Designing a minibinder for a YdhG-like protein

The surface this binder covers is a patch of strands and loops, where aromatic and aliphatic side chains lie among charged ones, together with part of a lysine- and alanine-rich tail. It belongs to a YdhG-like domain-containing protein from Gammaproteobacteria, and the binder is a helical minibinder of 94 residues. Every structure and outcome here is a computed prediction, not an assay result.

Target sequence: MQKTPPAANPDAYVAALDGWQRAQVVKLRKAVRGAAELEEVVKWGHLVYFSDGPVLLIRAEPARVLFGFWRGKRLGAIEPRLKPGGQYELATMELREDTVISPAKASELVREAVALNRSLGNPAVPAKKTAAGKALAKKPAAKKTTTKSKTP

Starting design: GLAELYEELEELVFEFFMIDSEEELRRVKRRFLRLARRVIRRLRREGSEDAEVFERYYRAIRRERRIKETVFLMFDFLEEFREVVEEEEAEAAQ

Co-folded model of the target and the binder:
Amino acid sequence: MQKTPPAANPDAYVAALDGWQRAQVVKLRKAVRGAAELEEVVKWGHLVYFSDGPVLLIRAEPARVLFGFWRGKRLGAIEPRLKPGGQYELATMELREDTVISPAKASELVREAVALNRSLGNPAVPAKKTAAGKALAKKPAAKKTTTKSKTP
Amino acid sequence: GLAELYEELEELVFEFFMIDSEEELRRVKRRFLRLARRVIRRLRREGSEDAEVFERYYRAIRRERRIKETVFLMFDFLEEFREVVEEEEAEAAQ
């Protein structure tokens, strides 16, 4: 992968990829974007998608592409290759160059994950106080942020 | 510089997010806190008021026993630090 300035947006993130990782990310991204109305952002070094909280990530690495779901432990019947592990109810599918996942399967995962957030609420952050994080971040000078409630 | 520290912290937070062993989580948290102290020391040497913000995050993260809240605070730390790195780079480019 080419080392470039940090990606400012999802299109830039994908454009900076190359090789088989780019091909996998493009394929997944198309299925994800077509499956549901999602907020797509670049956060924490990869693509992250939000609907009533975080839903899934797509992350390109030198040896693999990750397709991970915050409530992925509930999605194993749809895609058994999702490996449980990590925080929240995370389960992640690891893709290599020759890994195949149909667009229909990817879309089904996304729709079910979005439905889970809708029915169960935000999987990541208790909504007790977004101000707690913001209060810790505030300098004496007022720096208004554009994103007040952030979830991993 | 600060950009390199940011990248190291970003990788640690992702590692913390991806593991579920309490022993490994504790080890990664200790590494995170050590790097966070380097950020704080660097900002203090530069006379930056931002150092106090990260000192508060450091104490909050160190004291927090709940994993979910720790993850949230770590992500918050990263978001704020990214803004500091961007501001420093813009000032250097003046």

Each candidate is made from the best design so far and compared with it. Mutations are always in the binder.

What happens if Glu80, in the fourth helix, changes to Val?

Result: The candidate comes out far behind in the prediction. Glu80 lies against the target's Ala137, whereas the valine version cannot be placed reliably. A β-branched residue may suit this helix poorly, but that small contact hardly explains the drop.

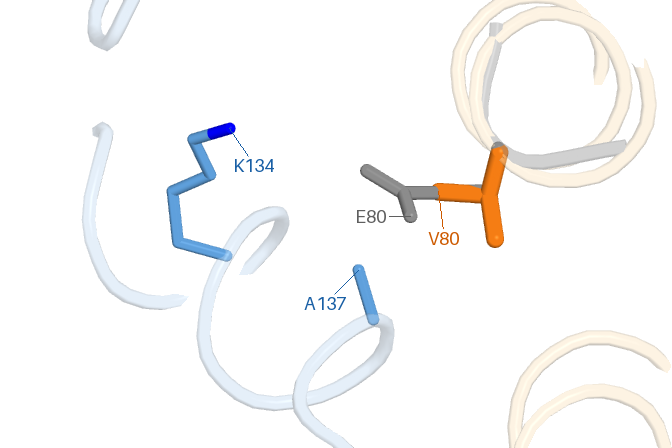
Glu80 to Val on the earlier pose near target Lys134 and Ala137, with the old side chain gray, the new one orange and target residues blue. Dashes in these pictures mark polar contacts in a single prediction; some don't hold up in repeat predictions, and the text doesn't count them.

How does Asp20 to Ala fare, in the loop after the first helix?

Result: It ranks far worse. Asp20 rests against the target's Gly85, and with alanine no dependable binding arrangement emerges. Aspartate often shapes turns through hydrogen bonds, so it may help position this loop.

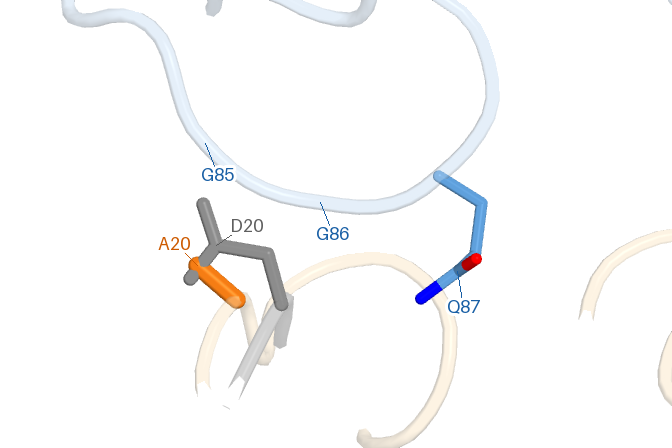
Asp20 to Ala on the earlier pose, beside target Gly85, Gly86 and Gln87.

What about Glu7 to Gln and Phe17 to Tyr in the first helix, with Val53 to Lys in the third?

Result: The predicted effect is strongly negative, and the binder's placement becomes uncertain. Originally, Glu7 forms a salt bridge with the target's Lys3, and Val53 touches its Ala137 and Lys139. Phe17 nestles among target Leu57, Trp70, Tyr88 and Leu90, while its backbone hydrogen-bonds to that of Gln87. A hydroxyl could be awkward in that hydrophobic pocket, but no mutation can be singled out.

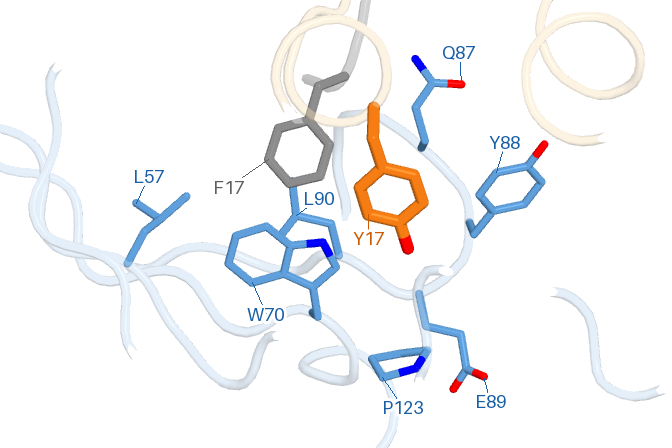
Phe17 to Tyr among target Leu57, Trp70, Tyr88 and Leu90.

Does Arg56 to Lys, in the third helix, make a difference?

Result: The two designs rank about level, so arginine stays. Arg56 hydrogen-bonds to the backbone of target Lys138, whereas lysine leans on Leu136. The binder shifts, and its Tyr57 leaves the target's Ala137. These particular tail contacts seem exchangeable.

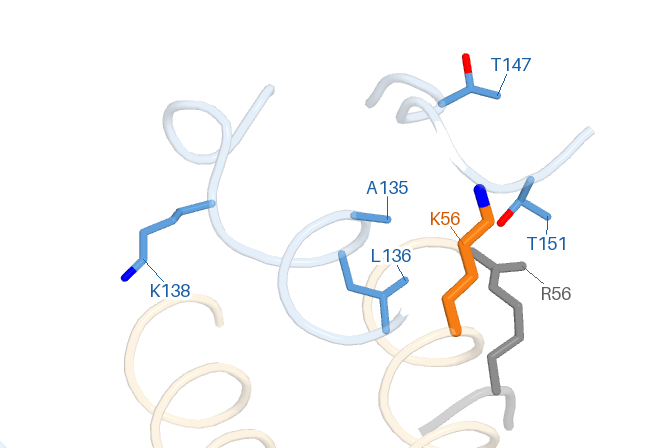
Arg56 to Lys near target Leu136 and Lys138.

Suppose Glu10 changes to Met in the first helix, with Glu79 to Leu and Glu87 to Trp in the fourth: what follows?

Result: This candidate scores far below the best design so far, with no trustworthy model of the complex. Glu10 touches the target's Trp44 and hydrogen-bonds to its Gly45 backbone. Glu79 pairs with target Lys43 and hydrogen-bonds to Trp44, while Glu87 has no lasting contact. Hydrophobic replacements cannot keep those polar interactions, which may contribute.

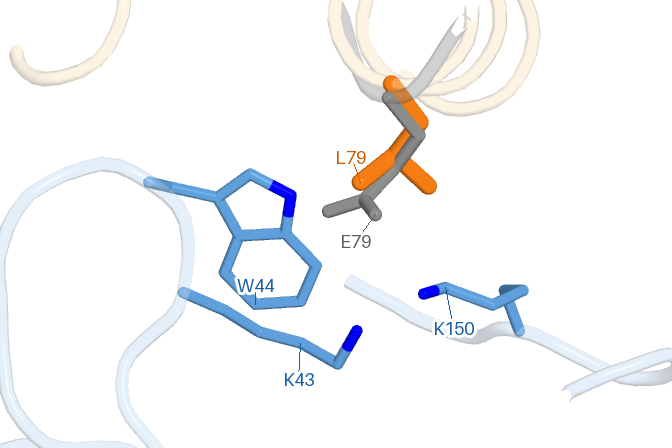
Glu79 to Leu on the earlier pose, near target Lys43 and Trp44.

How do Phe72 to Val, Phe75 to Met and Glu79 to Gln work together in the fourth helix?

Result: They are predicted to destabilize the complex greatly. Phe72 grazes the target's Tyr88, which valine fails to do, while Met75 keeps the contact with Trp44. Gln79 only brushes target Lys43, losing the salt bridge and the hydrogen bond to Trp44. As the binder shifts, its Tyr6 reaches target Pro6 and its Arg56 bonds to the Leu136 backbone, but its Phe17 leaves Leu57. Lost charge and lost aromatic bulk could both matter.

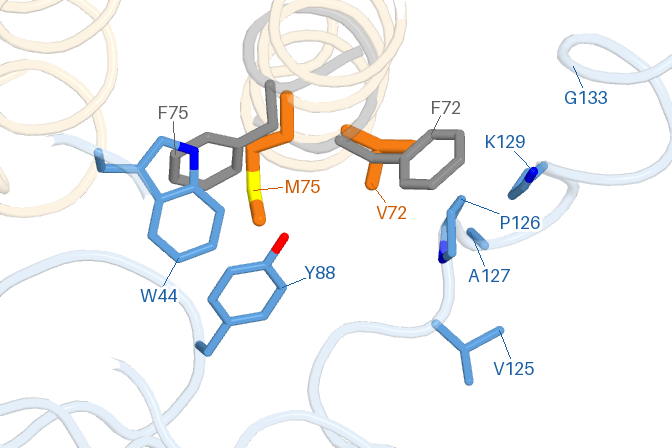
Phe72 to Val and Phe75 to Met, with target Trp44, Tyr88 and Pro126.

What does Met18 to Gln do at the end of the first helix?

Result: It ranks much worse. Methionine sits against the target's Leu90, and the glutamine version finds no convincing position. The side chains are similar in length, suggesting that a polar amide is unwelcome on this hydrophobic spot.

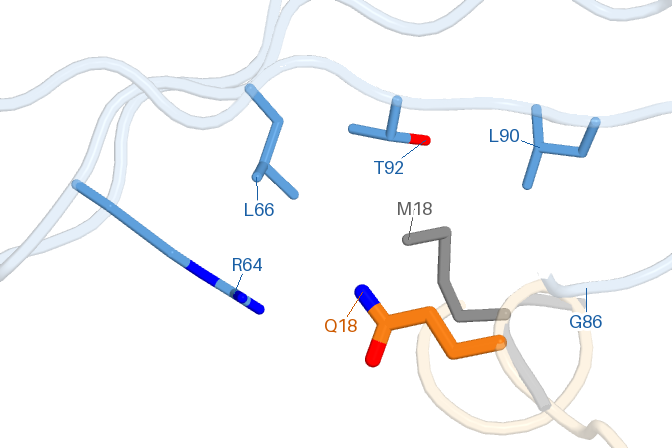
Met18 to Gln on the earlier pose, near target Leu66, Leu90 and Thr92.

What comes of Glu10 to Gln and Glu80 to Asn, with Glu64 to Ile in the loop before the fourth helix?

Result: The candidate comes out ahead in the prediction and becomes the best design so far. Gln10 stays against the target's Trp44 but loses the hydrogen bond to Gly45. Position 64 has no regular partner before or after, and Asn80 gives up target Ala137, as do binder Val53 and Tyr57 when the pose shifts. Binder Phe16 trades a backbone hydrogen bond to target Gln87 for packing against it. These contacts do not explain the gain, and no mutation can be credited alone.

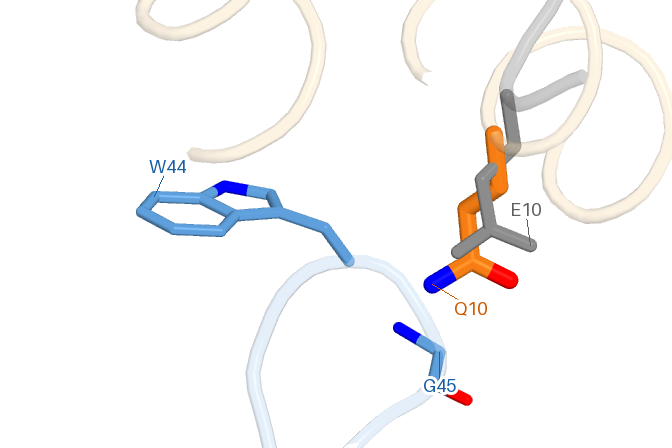
Glu10 to Gln beside target Trp44 and Gly45.

Does Arg66 to Gln, in the loop before the fourth helix, matter?

Result: The predicted effect is positive, and Gln66 is carried forward with the previous three mutations. Neither side chain holds a contact with the target, so the effect is probably indirect. The binder shifts: its Gln10 reaches target Gly45, its Glu69 hydrogen-bonds to the Ala131 backbone, and its Phe72 meets Leu136. Shedding a positive charge may ease the approach of the lysine-rich tail.

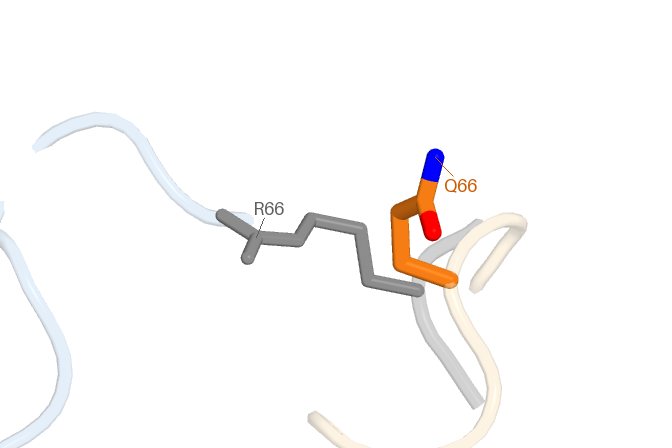
Arg66 to Gln, with the old binder laid onto the new pose and no target residue close enough to draw.

What if Glu79, in the fourth helix, changes to Arg?

Result: The candidate falls far behind in the prediction and has no reliable docking position. Glu79 lies along the target's Lys43 and Trp44, forming a salt bridge with the first and a hydrogen bond to the backbone of the second. Arginine probably replaces attraction to that lysine with repulsion.

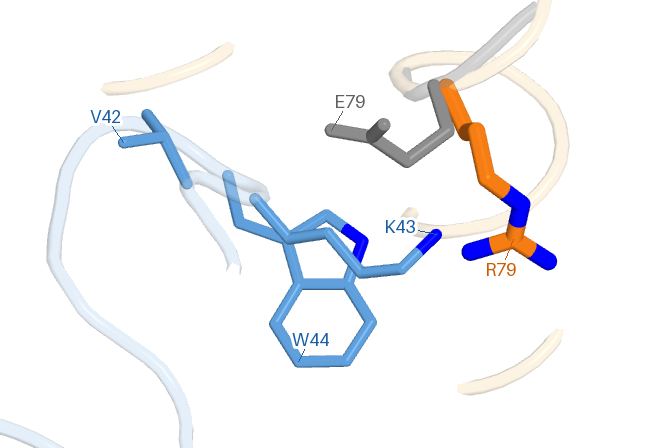
Glu79 to Arg on the earlier pose, by target Val42, Lys43 and Trp44.

How does Phe16 to Ser in the first helix fare alongside Phe72 to Tyr and Glu79 to Ile in the fourth?

Result: The combination ranks worse, and the binder sits differently. Position 16 exchanges contact with target Gln87 for a backbone hydrogen bond to Trp44. Phe72 lies against target Ala124, Pro126 and Leu136, whereas Tyr72 meets Gly45, His46 and Arg59 and hydrogen-bonds to the Gly45 backbone. Ile79 loses Lys43 and Trp44 and merely skims Leu66 and Thr92. The new contacts apparently do not make up for the old.

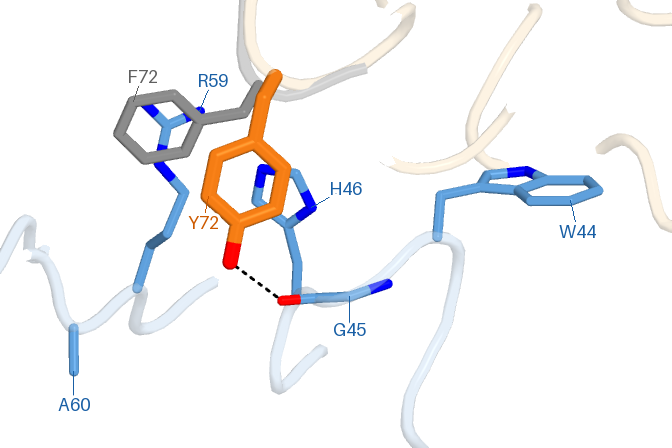
Phe72 to Tyr near target Gly45, His46 and Arg59, with the old binder laid onto the new pose.

What about Phe72 to Glu alone?

Result: It is predicted to destabilize the complex severely. The ring's contacts with target Ala124, Pro126 and Leu136 vanish, glutamate finds no stable partner, and the binder adopts another orientation. Those nonpolar residues probably favor a large hydrophobic neighbor.

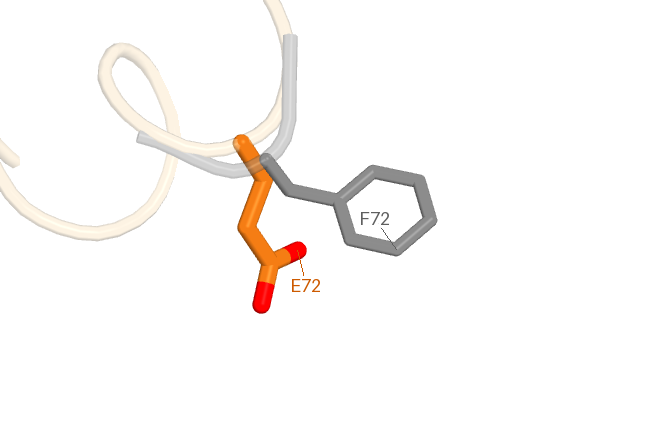
Phe72 to Glu, with the old binder laid onto the new pose and no target residue close enough to draw.

What happens when Gln10 to Glu and Ile64 to Glu restore two starting residues, together with Met18 to Leu?

Result: The candidate scores far below the best design so far, and its placement is unresolved. Beforehand, Gln10 touches target Trp44 and Gly45, Met18 touches Thr92, and Ile64 now reaches Ala131. Either the returning charges or the branched leucine could be responsible.

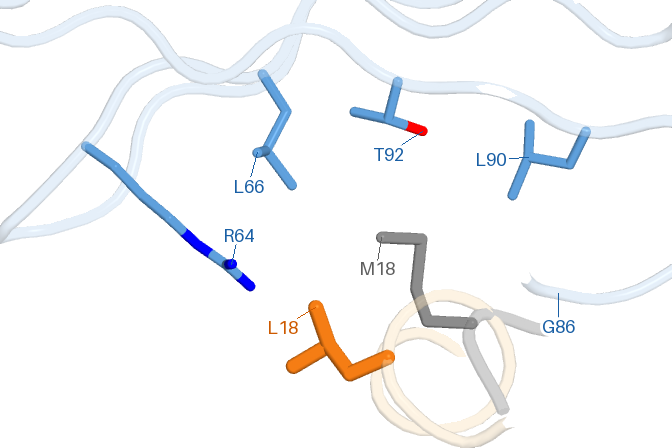
Met18 to Leu on the earlier pose, near target Leu66, Leu90 and Thr92.

How does Arg56 to Glu fare in the third helix?

Result: It comes out behind in the prediction. Arg56 now rests on the target's Pro140, while glutamate keeps no contact. With the accompanying shift, binder Gln10 loses target Gly45, and binder Glu69 loses Thr130 and its hydrogen bond to Ala131. Since lysine was tolerated earlier, a long, positive side chain may suit this position despite the target's nearby lysines.

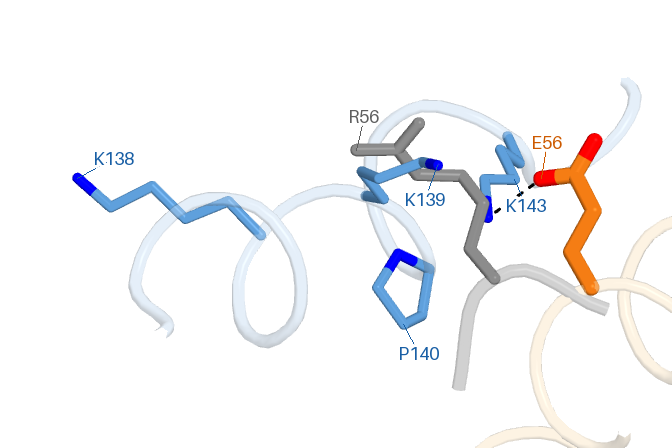
Arg56 to Glu near target Lys138, Lys139 and Pro140.

What does Phe14 to Glu do in the first helix?

Result: The predicted effect is heavily negative. Phe14 fits against the target's His46, Arg59 and Leu66, and glutamate leaves the complex without a credible arrangement. Although it could in principle pair with the arginine, this site seems to favor a broad, nonpolar ring.

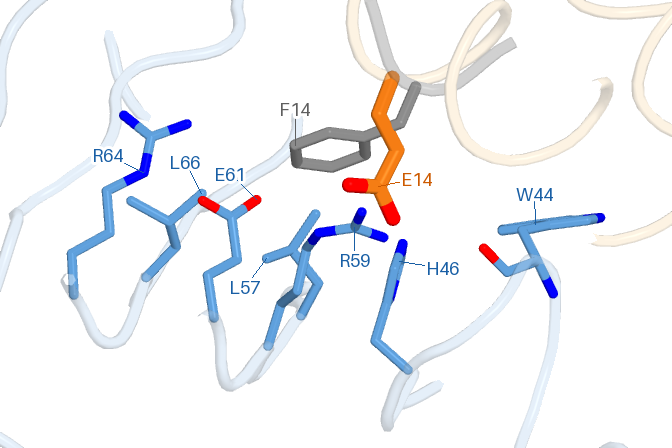
Phe14 to Glu on the earlier pose, among target His46, Arg59 and Leu66.

The best design overall carries Glu10 to Gln, Glu64 to Ile, Arg66 to Gln and Glu80 to Asn. It ranks far better than the start, and its interface is predicted with confidence.

Final design: GLAELYEELQELVFEFFMIDSEEELRRVKRRFLRLARRVIRRLRREGSEDAEVFERYYRAIRRIRQIKETVFLMFDFLENFREVVEEEEAEAAQ

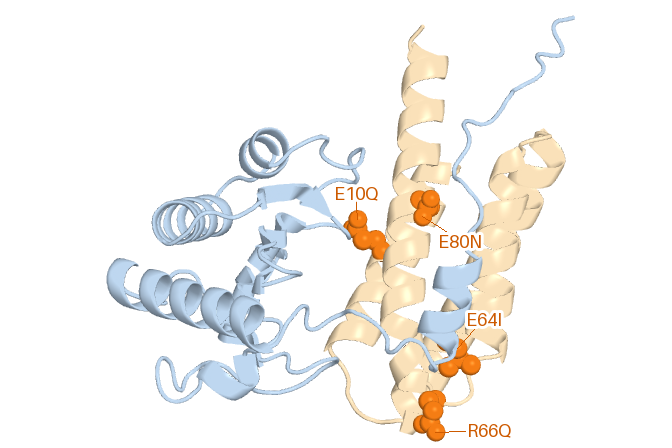
The whole final complex, with the target pale blue, the binder pale orange and side chains that differ from the start as orange spheres.

What, then, does this target want? The predictions favor a hydrophobic center: binder Phe14 against target His46, Arg59 and Leu66, Met18 near Leu90 and Thr92, and Phe72 against Ala124, Pro126 and Leu136. Binder Phe17 in the pocket by target Trp70 and Tyr88, and Phe75 on Trp44, extend that center, though neither was changed alone.

Around it, they favor an acidic residue at binder position 79 facing target Lys43, aspartate at 20 beside the Gly85 loop, and arginine or lysine at 56. Uncharged residues are preferred at 66 and, as a group, at 10, 64 and 80, although valine alone at 80 fares badly. The changes to avoid are a negative charge at 14, 56 or 72, a positive charge at 79, a polar amide at 18 and trimming Asp20 to alanine.